# Side-chain changes in a minibinder designed against precorrin-2 dehydrogenase

The target is precorrin-2 dehydrogenase from Aquificaceae.

Target sequence: MSSYFPVYLDLKDKEVLVIGGGRVATRKVKTLLEFTKNITIVSPKVTEELKNLIKEKKIKWIDRKFKPSDLKDKFLVVVAVDDIKLQKRVFNLCEKRGILCNSVDSPKYCNFIFPSIIKRGDLVISISTSGKVPALSRALREKIEECLPENIEEIMKELEIIRKSEEKGEERQKKLLRLARELLKNF

Starting binder sequence: SLNMSEEEAQEIYDLLKAGKYEEALDIMQDLLDANGQDALLDESWDAYEAGTPEAYWNIFDKVREAAQ

Backbone model:
Amino acid sequence: MSSYFPVYLDLKDKEVLVIGGGRVATRKVKTLLEFTKNITIVSPKVTEELKNLIKEKKIKWIDRKFKPSDLKDKFLVVVAVDDIKLQKRVFNLCEKRGILCNSVDSPKYCNFIFPSIIKRGDLVISISTSGKVPALSRALREKIEECLPENIEEIMKELEIIRKSEEKGEERQKKLLRLARELLKNF
Amino acid sequence: SLNMSEEEAQEIYDLLKAGKYEEALDIMQDLLDANGQDALLDESWDAYEAGTPEAYWNIFDKVREAAQ
């Protein structure tokens, strides 16, 4: 039985470390950039695309191999290299320090997992099979994304205005739910 | 400074003598991390990357010195 409990982490003012600079690292950095710019990359080499992202988004690049001191003050670490021994050692350091660690494609050296993500403004939908069937998670993400109204961000903004302008309580809560159901009726 | 028991030192030595370098390194890195020995912890990583018996023995010498 999987013990992966779904949460949304607030990455504001949290430092993220990505170990590696290949295609996997580039993909993970692109995903993380939708949520934070507090990203440090440690790798002696990066893809051309990642180099452009580093410059354009002004994210930090340490142009060398990883050292344990790179974990100082890090909240979340992605190990995007395929060196199993390195993955194990980084994971062990993270575990002892209470740092979130994901070693890509190595569930044994992860204490959290990434879901499939749909992001439309502040609306975030996460899909996970707990790492069991990634193809199913992707397929579900695609179907759900097709079903979302093109104006879902506008719907959210309308509901948010009502929430902020009306008195907190059960009646506002019931009104918001009823209106949300009406606005989503046609998708 | 570094807190290392005589039992821990002997265990590390026995593992190194048996050629079980990564197991010895695990114990040393746990001790270095627990004792806030950041510079030596980084240096132990260099030993891991070098991967030679000499590098592992050298880092153990430094760990013993730090424990004095």
């Amino acid at each position: 039985m999987s013990s992966y409990f779904p949460v949304y982490l607030d990455l504001k003012d949290k430092e993220v470390l990505v170990i590696g600079g290949g295609r996997v690292a580039t993909r993970k950095v692109k995903t993380l950039l939708e949520f934070t710019k507090n990203i440090t990359i440690v790798s002696p080499k990066v893809t051309e695309e990642l180099k452009n992202l580093i410059k354009e988004k002004k994210i930090k690049w340490i142009d060398r191999k990883f050292k344990p001191s790179d974990l100082k003050d890090k909240f979340l670490v992605v190990v995007a290299v395929d060196d199993i021994k390195l993955q194990k050692r980084v994971f062990n350091l993270c575990e002892k320090r209470g740092i979130l660690c994901n070693s890509v494609d190595s569930p044994k050296y992860c204490n959290f997992i990434f879901p499939s993500i749909i992001k439309r403004g502040d609306l975030v939908i996460s899909i996970s099979t707990s790492g069991k069937v990634p193809a199913l998670s992707r397929a579900l993400r695609e179907k759900i994304e097709e079903c979302l109204p093109e104006n879902i961000e506008e719907i959210m903004k309308e509901l948010e205005i009502i929430r902020k302008s009306e008195e907190k309580g059960e009646e506002r809560q019931k009104k918001l739910l009823r209106l949300a159901r009406e606005l989503l009726k046609n998708f | 400074s570094l807190n290392m028991s005589e039992e821990e030192a002997q265990e590390i030595y026995d593992l190194l003598k048996a050629g079980k370098y990564e197991e010895a390194l695990d114990i040393m890195q746990d001790l270095l991390d627990a004792n806030g020995q950041d510079a030596l912890l980084d240096e132990s990583w260099d030993a891991y990357e070098a991967g030679t018996p000499e590098a592992y023995w050298n880092i153990f010498d430094k760990v013993r010195e730090a424990a004095q």

All structures and binding effects described here are computed, and none has been measured.

## 1. Glu49→Gln

Changing Glu49→Gln in the binder's third helix leaves predicted binding about level with the reference, meaning the best design so far, here the starting one. Glu49 only grazes target Lys65 and Phe66, whereas the neutral glutamine packs against Lys65. Binder Trp45 gains contact with target Leu93 but loses its hydrogen bond to the Phe66 backbone. A negative charge seems dispensable at position 49, and the reference stays as it is.

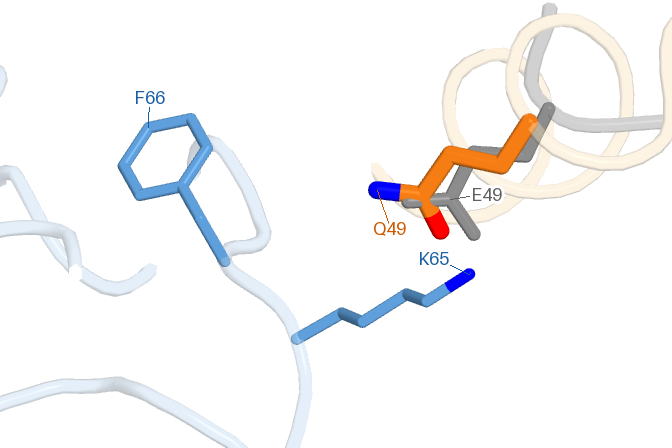
Glu49→Gln beside target Lys65 and Phe66, with the old side chain in gray, the new one in orange and target residues in blue. Dashes in these pictures mark polar contacts in a single prediction; the description keeps to bonds found in a majority of the models.

## 2. Asp46→Ser and Tyr48→Leu

Together, Asp46→Ser and Tyr48→Leu in helix 3 make little difference to computed binding. Serine gives up the salt bridge from Asp46 to target Lys67, while leucine packs against target Arg89 as tyrosine does. Binder Leu25 loses contact with Arg89, and the hydrogen bond from Trp45 disappears. The salt bridge and the aromatic ring may both be expendable, although opposing effects could cancel. Neither change is kept.

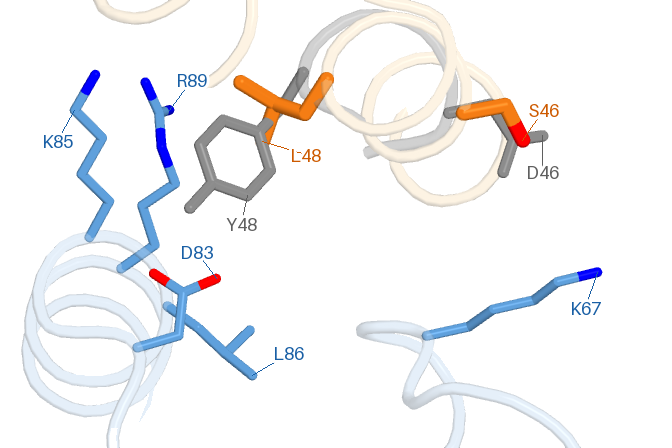
Asp46→Ser and Tyr48→Leu, shown with target Lys67, Lys85, Leu86 and Arg89.

## 3. Leu25→Ile

With Leu25→Ile in helix 2, the prediction is essentially unchanged. Leucine rests against target Arg89, but isoleucine, which branches closer to the backbone, hardly reaches it. Elsewhere, binder Asp33 gains a salt bridge to target Lys96 and binder Glu49 packs against Lys65, while Trp45 loses its hydrogen bond. These small shifts may offset one another, and Leu25 is retained.

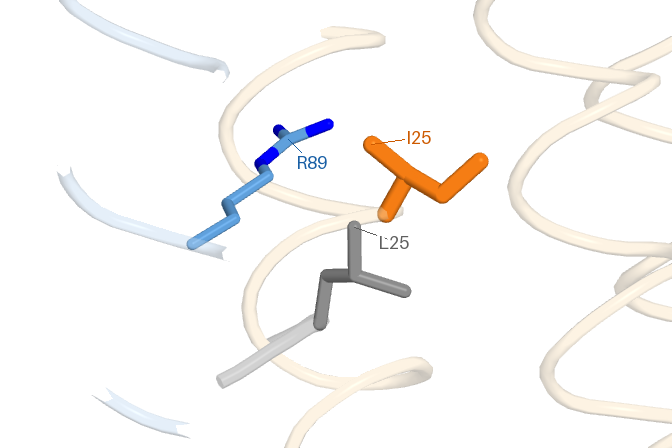
Leu25→Ile next to target Arg89.

## 4. Glu22→Arg

The variant carrying Glu22→Arg is predicted to bind more weakly. In the reference, this helix 2 glutamate packs against target Lys85 and forms a salt bridge with it, and a backbone hydrogen bond links it to Arg89. The variant has no reliably modelled binding position, so its contacts cannot be read. Losing the salt bridge is a plausible cause, perhaps compounded by placing a positive charge beside the target's lysine and arginine. Glu22 stays.

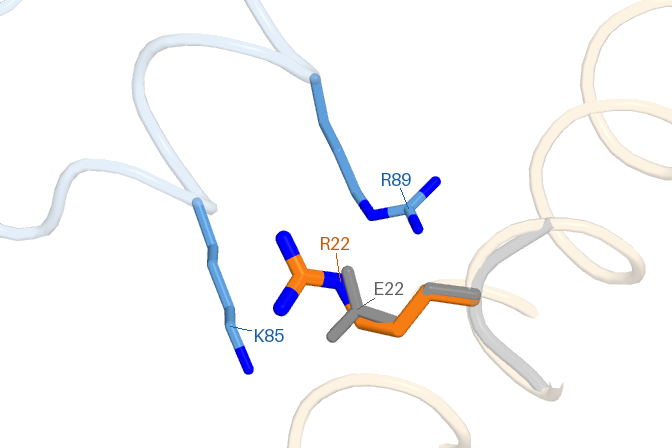
Glu22→Arg near target Lys85 and Arg89, with the variant overlaid on the reference pose.

## 5. Asp33→Glu and Asp42→Glu

Computed binding goes down when Asp33→Glu and Asp42→Glu are combined. Asp33, in helix 2, normally forms a salt bridge with target Arg97. Asp42, in helix 3, lies against target Ser69 and hydrogen-bonds to both its side chain and its backbone. The variant cannot be placed on the target with confidence. Both changes preserve charge while adding a methylene group, which suggests that reach matters at one or both sites. Both aspartates remain.

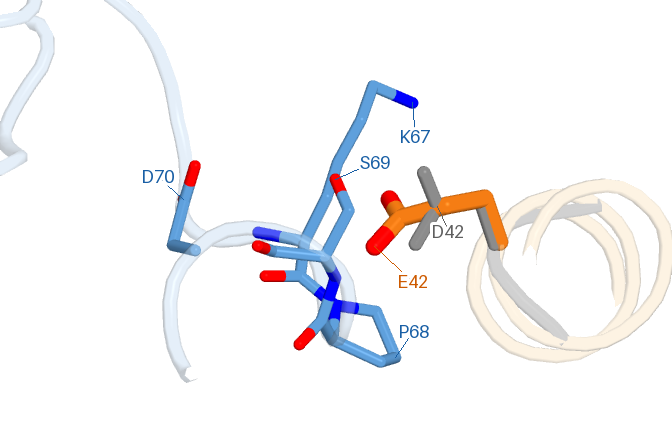
Asp42→Glu with target Lys67, Pro68, Ser69 and Asp70, the variant superimposed on the reference pose.

## 6. Leu41→Tyr

Leu41→Tyr, in helix 3, comes out behind in the prediction. The leucine makes a nonpolar contact with the ring of target Pro68, and with tyrosine there is no dependable model of the complex. A larger, stiffer side chain ending in a hydroxyl may fit this spot poorly, although no clash can be confirmed. The reference keeps its leucine.

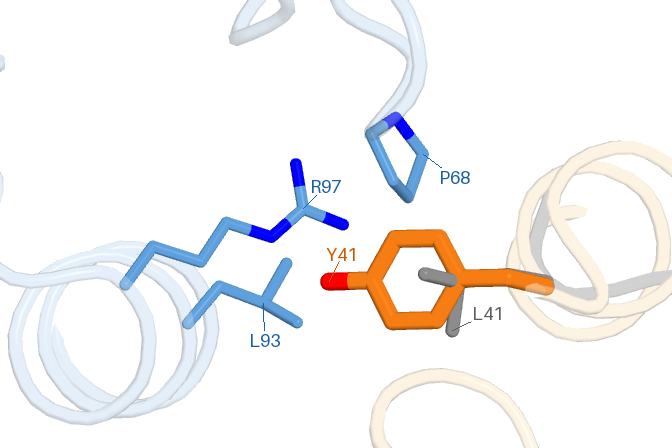
Leu41→Tyr near target Pro68, Leu93 and Arg97, with the variant laid over the reference pose.

## 7. Glu6→Lys and Ile27→Leu

Pairing Glu6→Lys in helix 1 with Ile27→Leu in helix 2 leaves computed binding much where it was. Neither position holds a steady contact with the target before or after. Binder Tyr48 gains a hydrogen bond to target Asp83, without evident benefit. Even a charge reversal seems tolerable away from the interface, and the pair is not carried forward.

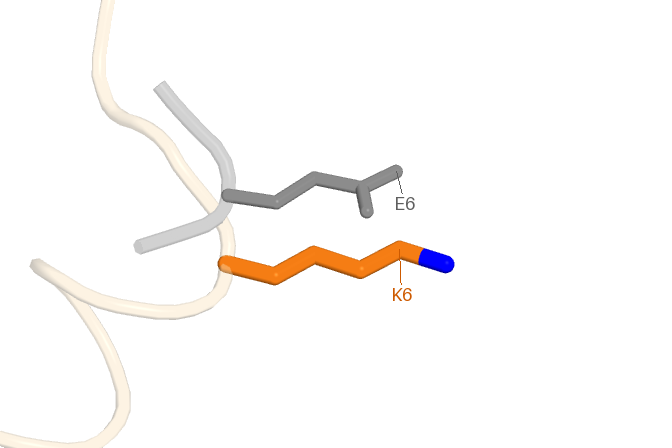
Glu6→Lys, with no target residue close enough to be drawn.

## 8. Ser1→Arg

Ser1→Arg has no appreciable effect on predicted binding. The residue sits in the loop at the binder's N terminus, where neither serine nor arginine makes lasting contact with the target. The added charge presumably lies too far from the interface to matter, and the reference is unchanged.

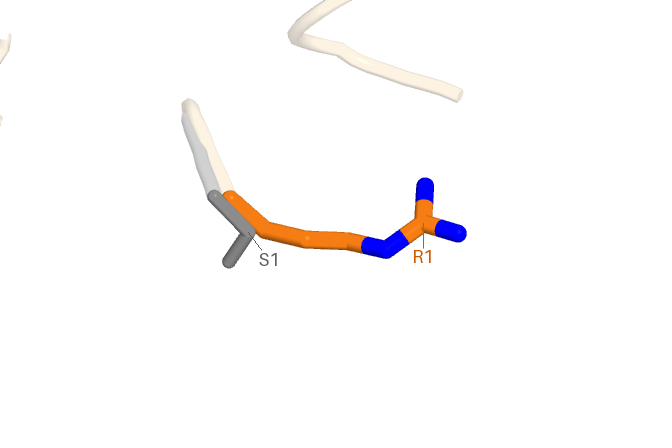
Ser1→Arg, with no target residue in the immediate vicinity.

## 9. Leu41→Val and Asp42→Leu

The combination of Leu41→Val and Asp42→Leu falls behind in the prediction. These neighbors in helix 3 normally meet target Pro68 and Ser69, but the variant's placement is too uncertain to assign contacts. Valine has less reach toward the proline, and a leucine side chain cannot accept the hydrogen bonds that suit aspartate to the serine. Either change could be responsible, and both are discarded.

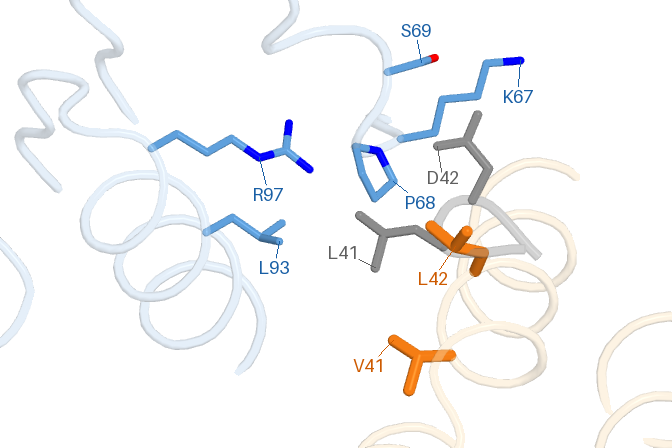
Leu41→Val and Asp42→Leu, shown with target Lys67, Pro68, Ser69, Leu93 and Arg97.

## 10. Glu22→Ala

Computed binding goes down with Glu22→Ala. Alanine is too short to reproduce the glutamate's packing against target Lys85 and has no charge for the salt bridge. No trustworthy arrangement of the complex emerges. Since a small neutral residue and arginine both fall behind, repulsion alone cannot explain this position, and the glutamate itself probably contributes. It is retained.

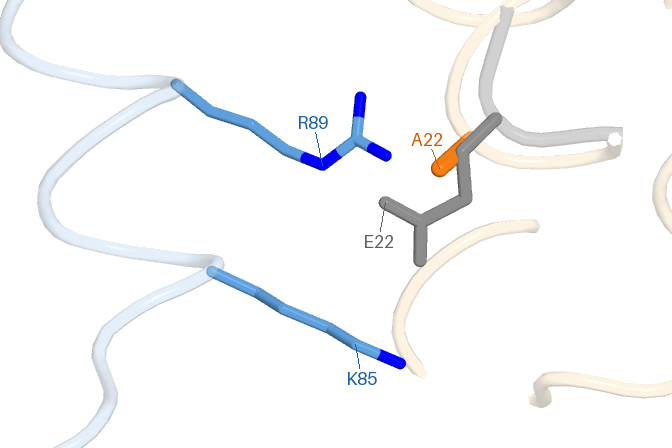
Glu22→Ala beside target Lys85 and Arg89.

## 11. Glu49→Lys

With Glu49→Lys, the binder is predicted to bind more weakly. The original glutamate only brushes target Lys65 and Phe66, and the variant's position on the target is unresolved. Glutamine is tolerated here, so losing the negative charge is an unlikely explanation. More probably, the new positive charge is unfavorable so close to Lys65. The change is dropped.

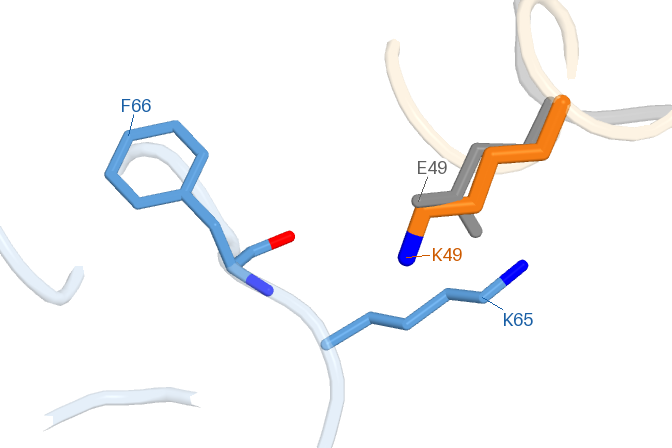
Glu49→Lys near target Lys65 and Phe66, with the variant overlaid on the reference pose.

## 12. Glu49→Asp

Glu49→Asp comes out roughly even with the reference in the prediction. Aspartate packs against target Lys65, which the glutamate scarcely meets. Binder Asp33 gains a salt bridge to Lys96, and Tyr48 a hydrogen bond to Asp83, while Trp45 picks up Leu93 and loses its bond to the Phe66 backbone. Position 49 thus appears to accept an acid or an amide of either length tried, though not lysine. Glu49 remains.

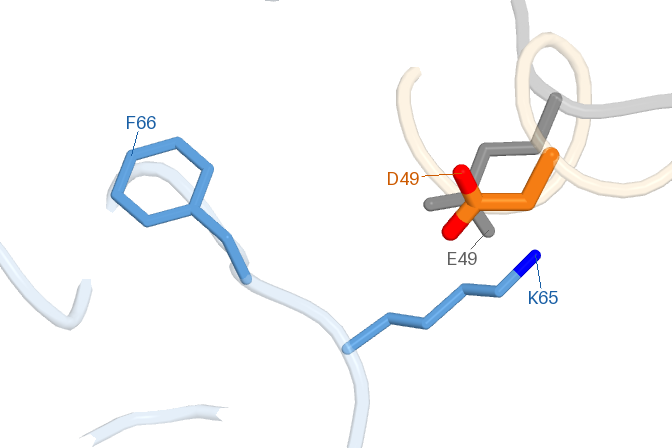
Glu49→Asp alongside target Lys65 and Phe66.

## 13. Leu31→Val and Ser44→Ala

The variant with Leu31→Val in helix 2 and Ser44→Ala in helix 3 comes out ahead in the prediction. Neither position touches the target steadily, before or after, and the only new contact is binder Gln29 packing against target Leu93. The contacts therefore explain little. Alanine favors helices more than serine does, and the pair may adjust how the binder's helices sit together, but neither change can be credited separately. Both enter the new reference.

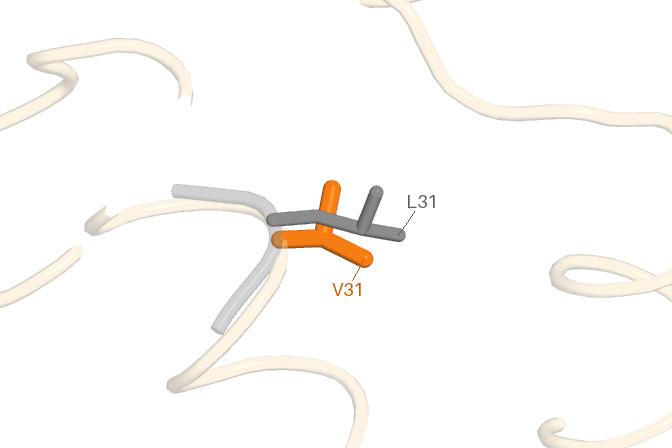
Leu31→Val, with no target residue near enough to appear.

## 14. Trp45→Tyr

Computed binding goes up with Trp45→Tyr in helix 3. Tryptophan packs against target Phe66, Pro68, Leu86, Arg89 and Val90 and hydrogen-bonds to the Phe66 backbone. Tyrosine keeps only the packing with Phe66, Pro68 and Arg89. Binder Gln29 now packs against Arg89, and Tyr48 trades its contacts with target Lys85 and the Leu86 backbone for a hydrogen bond to Asp83.

A narrower set of contacts does not by itself explain the gain. Possibly the smaller ring still covers the central nonpolar patch while letting its neighbors settle better. Tyr45 is carried forward.

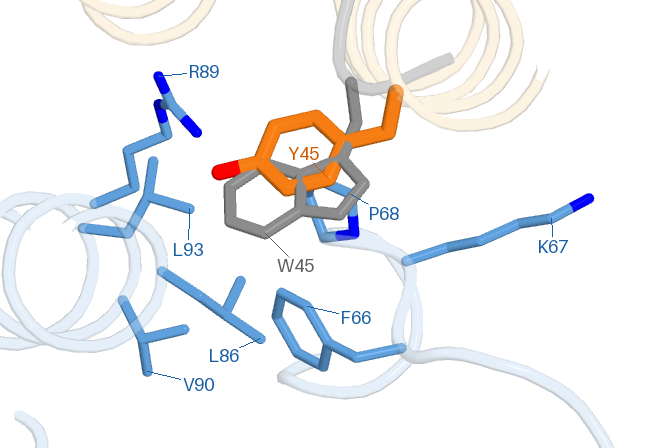
Trp45→Tyr among target Phe66, Pro68, Leu86, Arg89, Val90 and Leu93.

## 15. Leu25→Tyr

Leu25→Tyr yields a variant predicted to bind more tightly. Both side chains pack against target Arg89, but an aromatic ring offers a broad face to arginine's flat, charged end. That could explain why tyrosine helps where isoleucine makes no difference.

The surrounding contacts also rearrange. Binder Asp26 gains a salt bridge to target Lys88, and Tyr48 a hydrogen bond to Arg89. Binder Glu22 and Asp38 lose salt bridges to Arg89 and Arg97, respectively, and Tyr45 stops packing against Arg89. This variant becomes the reference.

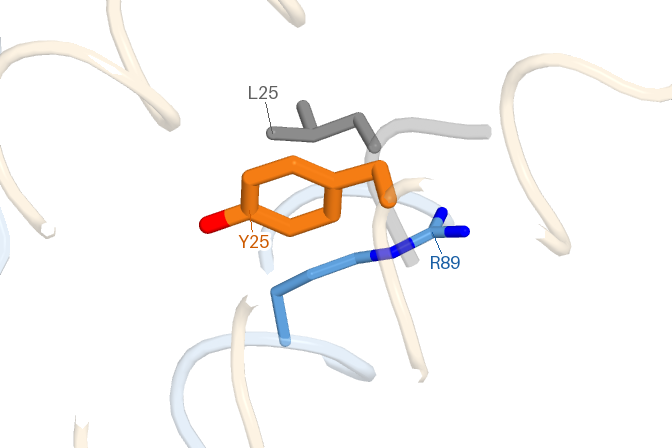
Leu25→Tyr against target Arg89.

## 16. Tyr48→Met

Tyr48→Met moves the design ahead in the prediction. Methionine keeps the packing against target Arg89 but gives up the tyrosine's hydrogen bond to it. Binder Glu22 regains its salt bridge to Arg89 and Glu49 forms one with Lys65, while Asp26 loses the one to Lys88. A slim, flexible side chain may leave Arg89 freer to pair with Glu22. Leucine brings no gain in variant 2, but there it accompanies another change on a different background. Met48 is adopted.

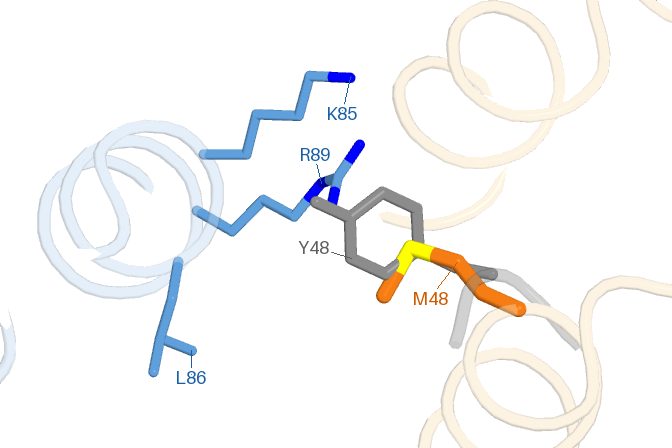
Tyr48→Met with target Lys85, Leu86 and Arg89.

## 17. Leu41→Val

On its own, Leu41→Val sends computed binding sharply down. Valine still packs against target Pro68, and binder Asp38 gains a salt bridge to target Lys72. Helix 2, however, loses the salt bridges from Glu22 to Lys85 and from Asp26 to Arg89, along with the packing of Tyr25 against Arg89.

The shorter side chain may shift the binder as it reaches for Pro68, at the expense of contacts farther away. Since tyrosine also falls behind, the site seems to need something close to leucine's size and shape. Leu41 is kept.

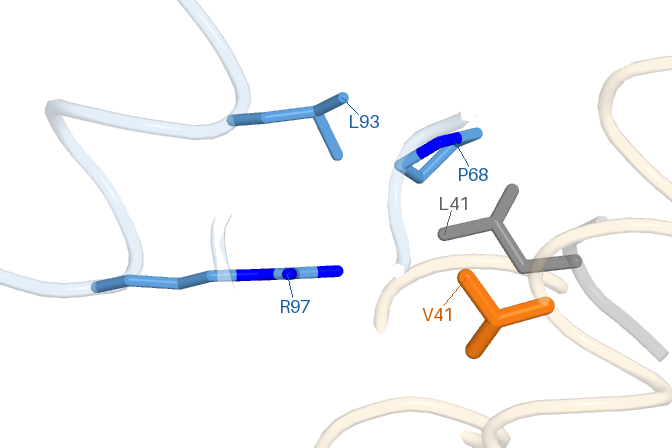
Leu41→Val near target Pro68, Leu93 and Arg97.

## The resulting design and what the predictions favor

The best design overall is variant 16, which carries Leu25→Tyr, Leu31→Val, Ser44→Ala, Trp45→Tyr and Tyr48→Met. It comes out far ahead of the starting binder in the prediction, with a confidently modelled interface.

Final binder sequence: SLNMSEEEAQEIYDLLKAGKYEEAYDIMQDVLDANGQDALLDEAYDAMEAGTPEAYWNIFDKVREAAQ

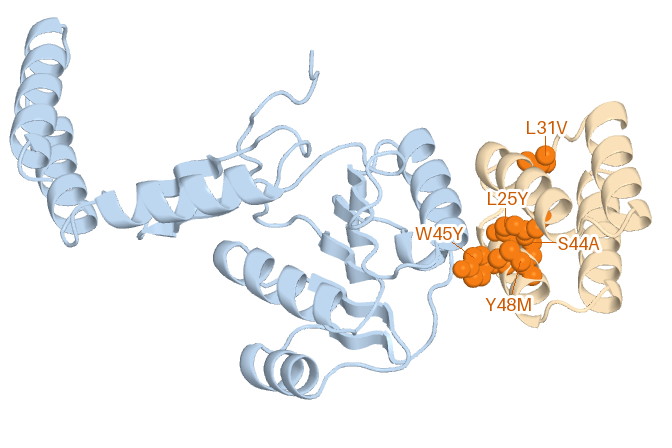
The final complex, with the target in pale blue, the binder in pale orange and side chains that differ from the start as orange spheres.

The predictions favor an acidic binder face against this lysine- and arginine-rich site. Along helix 2, Glu22 pairs with target Lys85 and Arg89, Asp26 with Arg89, Asp30 with Lys96 and Asp33 with Arg97. Along helix 3, Asp46 and Glu49 pair with Lys67 and Lys65. Glu22 has the clearest support, whereas the charges at 46 and 49 seem more dispensable, and Asp26 and Asp30 are untested.

Target Arg89 is the hub, and the models favor surrounding it with aromatic Tyr25, flexible Met48 and polar Gln29, which also meets Leu93. At the target's loop and adjoining helix, they favor leucine at 41 against Pro68, tyrosine over tryptophan at 45 against Phe66 and Pro68, and aspartate at 42 to hydrogen-bond with Ser69. Val31 and Ala44 are favored as a pair, without direct contact.

The predictions argue against positive charge at 22 or 49, against trimming Glu22 to alanine, and against valine or tyrosine at 41. Replacing Asp42 or lengthening Asp33 also calls for caution, although these changes are seen only in combinations.